Reading the interface of a minibinder for deoxyribose-phosphate aldolase

The target, deoxyribose-phosphate aldolase from Bacillota: MSLAKYIDHTILKPEASEEEIKKLCKEAKEYGFASVCVNPYYVSLAAQELKDSDVKVCTVIGFPLGATTREVKAFETNQVIERGAQEVDMVINIGALKSKKYDEVKADIEAVVNAANGRALVKVIIETCLLTEEEKVQICTIAKNAGADFVKTSTGFSTAGATAKDVALMRETVGKEMGVKASGGIRDYKTAKEMIEAGANRLGMSASIAVVEAEKKEG

The starting binder, 64 residues long: RFSREELELFANNPAALFREFLRLLKERAEASGDSDFNPDNFSPEEMREYLRFRAEIRRRAREQ

The site spans the target's helical K5 and Y6, strand residues L121, F150, G179 and R202, and loops including N117–A120, G147–D149 and K176–M178. The binder meets it mainly with helix 3, while helix 2 and a loop lie beside target K176 and E177. All structures and binding outcomes here are computed predictions, not measurements.

Every change is in the binder. Each mutant is compared with the parent, the best design up to that point.

What does M47H/Y50Q/R58A, all in helix 3, do to the starting binder?

Result: It is expected to hurt, and no reliable pose emerges. In the parent, M47 rests on target M178, G179 and N201, Y50 lies against target E177, and R58 hydrogen-bonds to the target's G147 backbone. More polar or shorter replacements may weaken any of these.

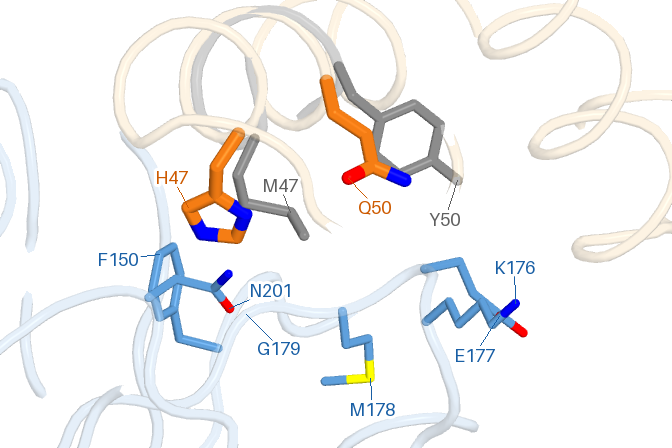
M47H and Y50Q overlaid on the parent's pose near target E177, M178, G179 and N201, with old side chains gray, new ones orange and target residues blue. Here and below, any dashes link polar atoms that lie close in one sampled model; a bond that most other predictions lack is treated as absent in the text.

How does L51M/R58Q/R62E, along the same helix, compare?

Result: This mutant is also expected to hurt, with its placement uncertain. The parent's L51 covers target D149 and F150, while R58 and R62 hydrogen-bond to target G147 and N117. Losing both arginines and adding an acid could be costly near target D149, but the three effects cannot be separated.

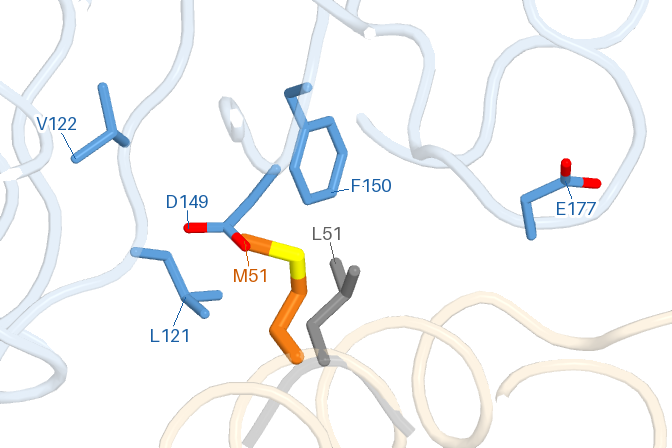
L51M overlaid on the parent's pose near target L121, D149 and F150.

What happens with M47Y alone?

Result: The change is expected to hurt. Methionine fits against target M178, G179 and N201, whereas tyrosine yields no dependable model of the complex. Its rigid ring or polar hydroxyl may be hard to accommodate in this parent.

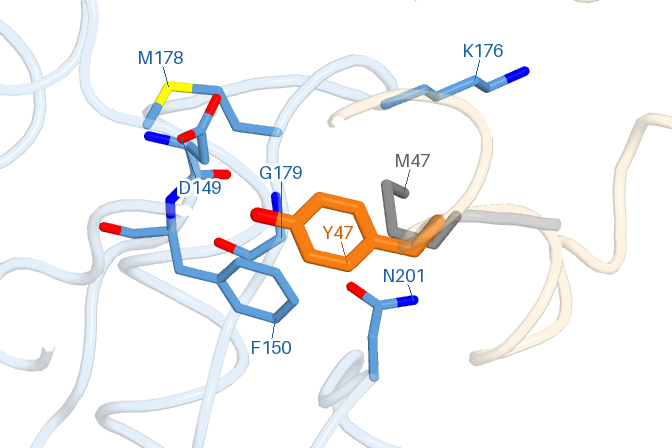
M47Y overlaid on the parent's pose beside target F150, M178, G179 and N201.

What about P14M/M47F, in helices 2 and 3?

Result: The pair is expected to help and becomes the parent. P14 has no lasting target contact, but M14 reaches target E177 and M178. F47 keeps target G179 and N201 and trades M178 for F150. The binder shifts, bringing L51 onto target L121, letting Y50 hydrogen-bond to the target's E177 backbone, and moving R48 away from the like charge of target K56. Phenylalanine may suit this spot because it lacks tyrosine's hydroxyl, though P14M could equally explain the gain.

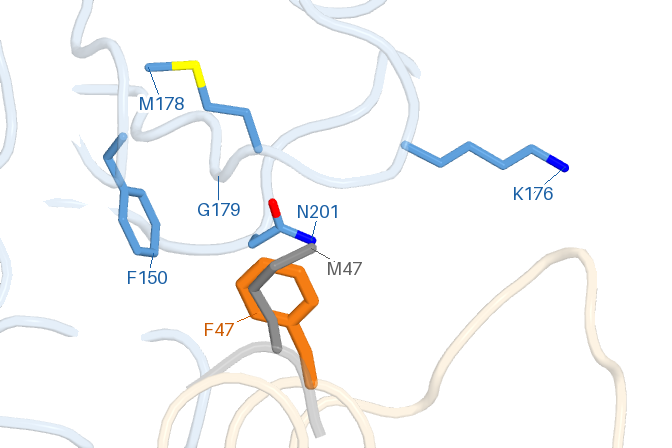
M47F beside target F150, G179 and N201.

How does A15K/R48Q/A55Q fare?

Result: These changes are expected to help and are carried forward. In helix 2, K15 lies against the acidic target E177, which alanine only grazes. In helix 3, Q48 hydrogen-bonds to target R202, in place of arginine's contact with the similarly charged target K5. Q55 hydrogen-bonds to the target's G118 backbone and touches L121, where A55 has no stable contact. Better reach and charge matching may both contribute.

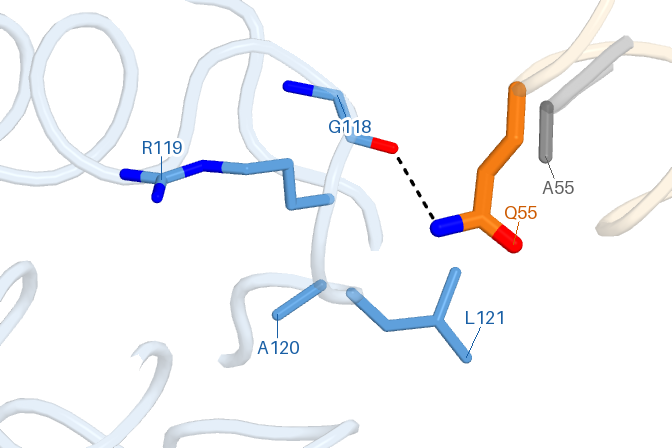
A55Q beside target G118, R119, A120 and L121.

What is the effect of M14Y/F18A in helix 2?

Result: It is expected to hurt greatly, leaving no trustworthy pose. The parent's M14 nestles against target K144, E177 and M178, and F18 covers target K176 and E177. Tyrosine may crowd one spot while alanine leaves the other bare.

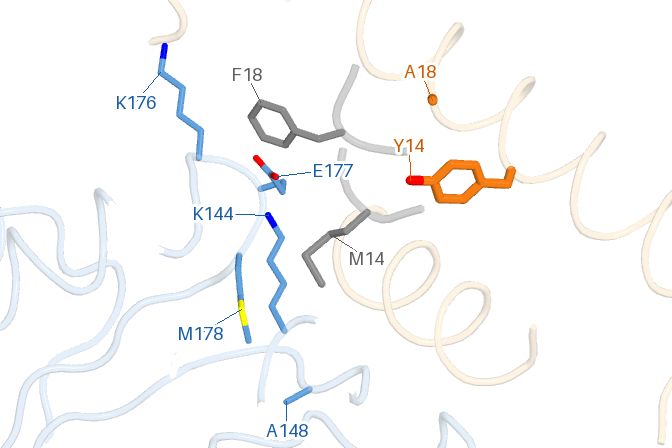
M14Y and F18A overlaid on the parent's pose near target K144, K176, E177 and M178.

Where does K15L/E45K/Y50L leave the design?

Result: The combination is expected to hurt badly, and the binder cannot be placed reliably. The parent's K15 and Y50 both meet target E177, and leucine supplies neither a charge nor a hydroxyl. E45 only brushes target K5, but a lysine there could repel it.

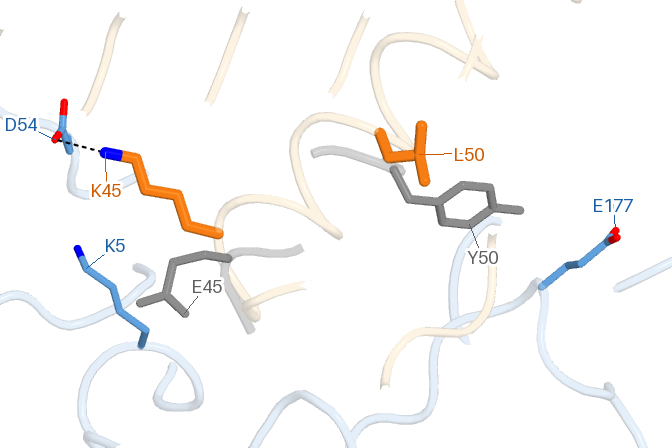
Y50L and E45K with target K5, D54 and E177.

What does helix 3 make of Q48V/R58Y/R62V?

Result: These changes are expected to hurt considerably. V48 cannot repeat glutamine's hydrogen bond to target R202. In the parent, R58 bonds to the target's G147 backbone and forms a salt bridge with D149, while R62 engages target N117. Neither Y58 nor V62 keeps a steady contact. The pose shifts and binder D40 loses its salt bridge to target K176, so the damage seems to spread.

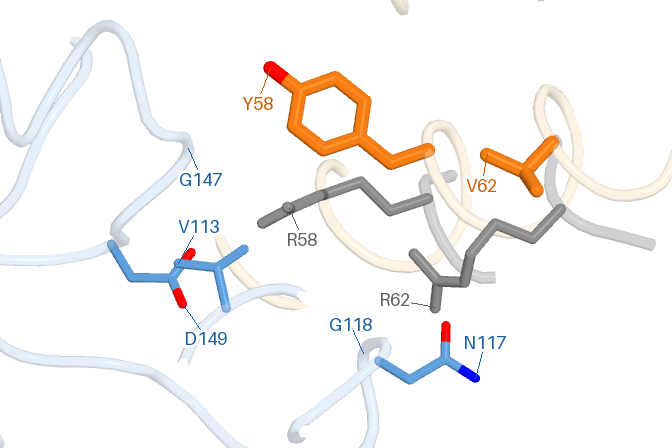
R58Y and R62V near target N117, G118, G147 and D149.

How about K15R/D40E/R58S?

Result: This set is expected to hurt substantially. S58 loses arginine's links to target G147 and D149. In the binder's loop, E40 keeps aspartate's charge but not its salt bridge to target K176, and R15 hardly meets target E177. The pose also moves, so these losses may be interdependent.

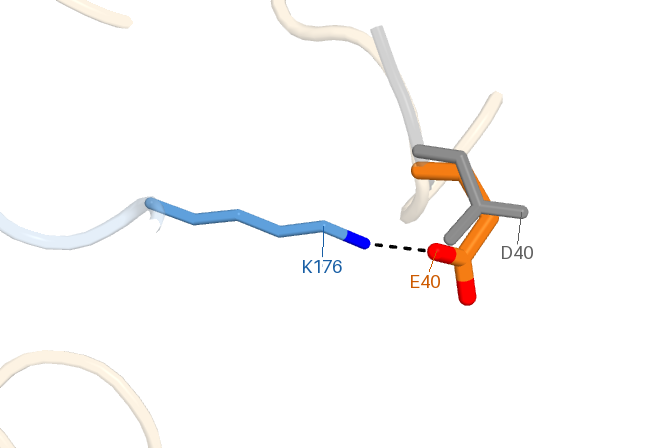
D40E beside target K176.

What follows from F18H/Y50F?

Result: The pair is expected to hurt a great deal. H18 still lies on target K176 and E177, though it is smaller and more polar than phenylalanine. F50 still touches target E177 but has no hydroxyl for its backbone, and binder K15 loses contact with that residue. The modest contact differences only partly explain so large an effect.

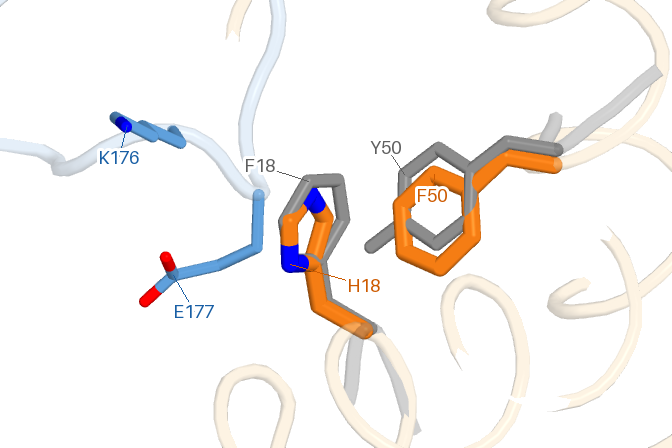
F18H and Y50F beside target K176 and E177.

What does P44Q do near the start of helix 3?

Result: It is expected to make little difference, and the parent stays. Proline rests on target K5 and Y6, while glutamine touches target M1 and Y6 and hydrogen-bonds to N201. Elsewhere, binder R54 gains a hydrogen bond to the target's E177 backbone as Y50 loses its own, and M14 and K15 give up contacts. Gains and losses appear to cancel.

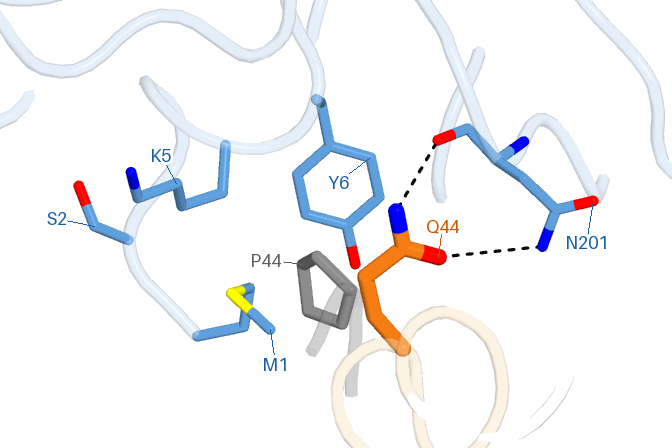
P44Q near target M1, K5, Y6 and N201.

How does E45Q/Y50N compare with the parent?

Result: It is expected to hurt severely, and no clear pose is found. Q45 removes a negative charge at the fringe of target K5. N50 remains polar but probably lacks the reach and broad face that tyrosine presents to target E177.

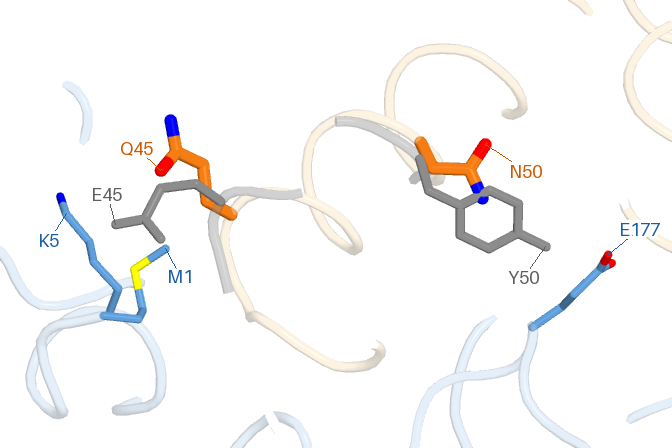
Y50N and E45Q with target M1, K5 and E177.

What happens with L51M on its own?

Result: This change is expected to help and joins the parent. Methionine covers the same target L121 and F150 as leucine, and binder E45 now settles against target K5. The contacts say little about why, though a flexible, unbranched chain may fit this hydrophobic patch better. L51M appeared earlier in an unfavorable mutant, but with two arginine replacements and a different parent.

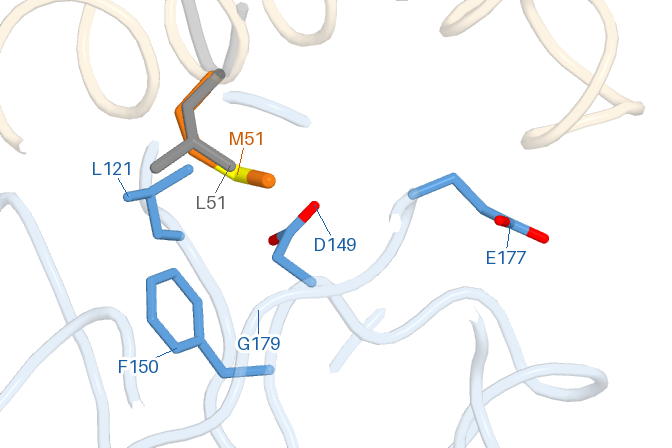
L51M beside target L121, D149 and F150.

What is the outcome of K15F/Q48V?

Result: The mutant is expected to hurt markedly. F15 lacks lysine's charge and scarcely reaches target E177. Q48 is only marginally in touch with target R202 in this parent, and so is V48. Elsewhere, binder R54 loses its bond to the target's G147 backbone, E45 leaves target K5, and binder R52 nears the like-charged target K56. Valine's poor helix preference may add to the cost.

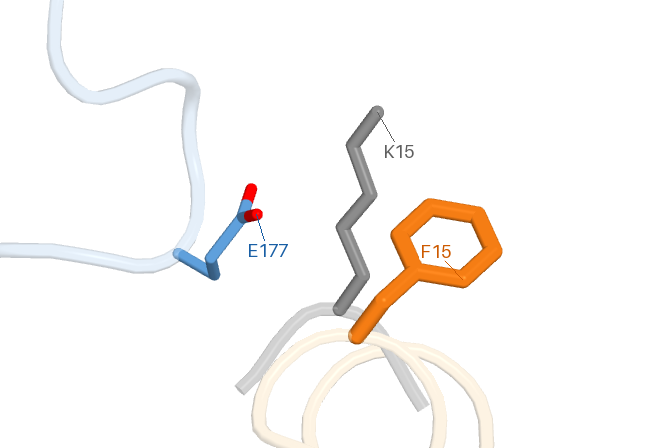
K15F beside target E177.

How does the binder respond to P44M/F47L/R62S?

Result: The trio is expected to hurt heavily, with no convincing pose. It alters the parent's contacts all along helix 3: P44 on target K5 and Y6, F47 on target F150, G179 and N201, and R62 on target N117. Leucine may cover too little surface, and serine may be too short.

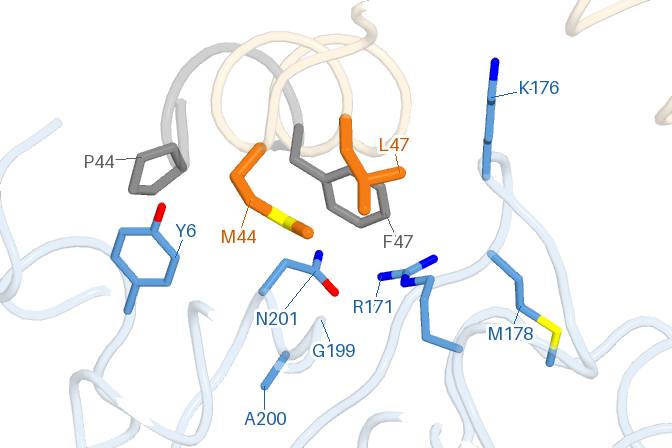
F47L and P44M near target Y6, M178 and N201.

What comes of K15R/R62K?

Result: Binding is expected to stay about the same, so the parent is retained. R15 lies against target E177 as lysine does. K62 keeps a hydrogen bond to target N117, although arginine's backbone bond and packing are gone. Both positions appear to accept either long, positive side chain.

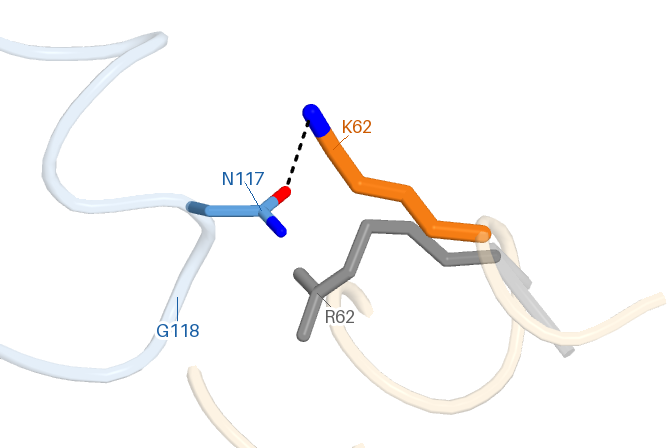
R62K beside target N117 and G118.

What does K15H/R54P do?

Result: It is expected to hurt sharply, and the binder's position is unresolved. The parent's R54 hydrogen-bonds to the target's G147 backbone and pairs with D149. Proline can do neither and probably disrupts helix 3. H15 also offers target E177 less charge and reach than lysine.

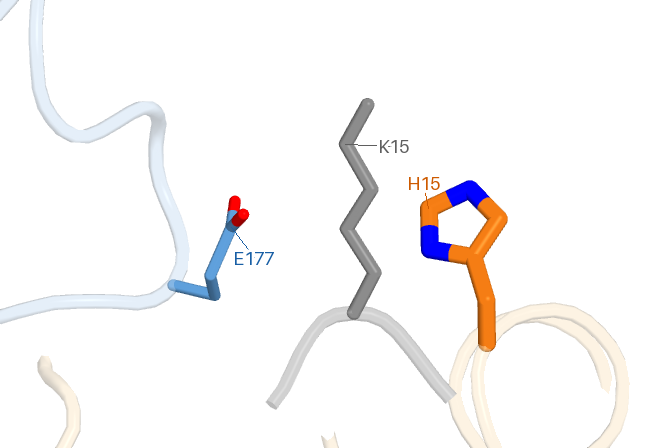
K15H overlaid on the parent's pose beside target E177.

How does F47M/Q48T/R54H fare?

Result: These changes are expected to hurt greatly, again without a reliable pose. M47 removes the ring lying against target F150, and H54 is shorter and less charged than the arginine that meets target D149. T48 replaces only a faint contact with target R202, but may weaken the helix.

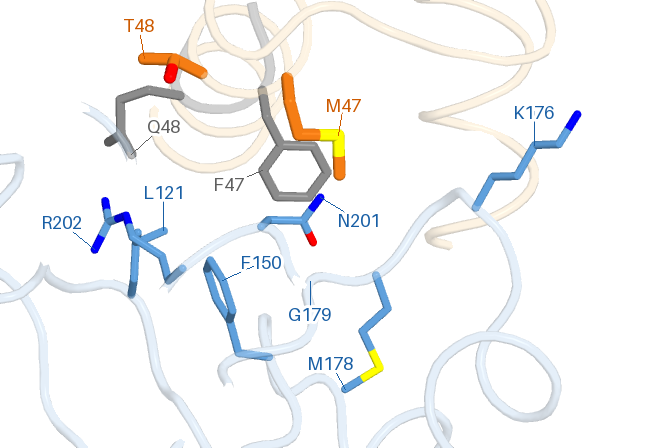
F47M and Q48T near target F150, G179, N201 and R202.

The best design carries P14M/A15K/M47F/R48Q/L51M/A55Q. It is predicted to bind far better than the starting binder, with a confidently modelled interface.

Its sequence: RFSREELELFANNMKALFREFLRLLKERAEASGDSDFNPDNFSPEEFQEYMRFRQEIRRRAREQ

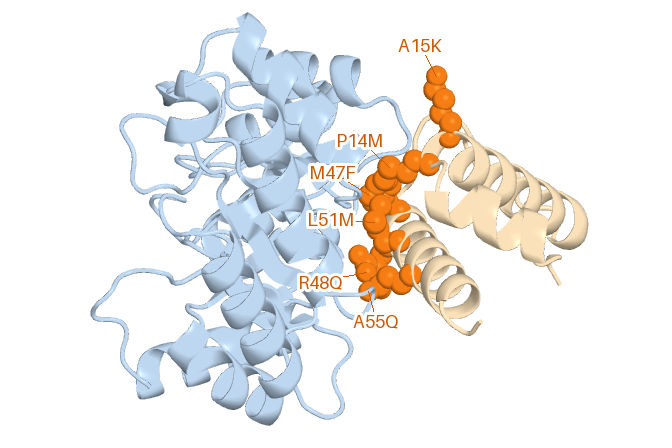
The final complex, with the target pale blue, the binder pale orange and side chains that differ from the start as orange spheres.

The predictions favor a hydrophobic center on binder helix 3, with phenylalanine at 47 against target F150, G179 and N201, and methionine at 51 over target L121 and F150. Around target K176 and E177, they favor binder M14, F18 and Y50, lysine or arginine at 15, and D40 for its salt bridge to K176.

Farther along helix 3, the models favor long polar side chains: R54 and R58 for target D149, Q55 for the target's G118 backbone, and arginine or lysine at 62 for target N117. Neutral glutamine appears suitable at 48, near target R202, and position 44 accepts proline or glutamine.

The predictions argue against tyrosine at 47, proline within the body of helix 3, replacing the rings at 18 and 50, and trading the arginines for short or uncharged residues. Most of these preferences are inferred from combined changes. The clearest support for an individual gain belongs to methionine at 51.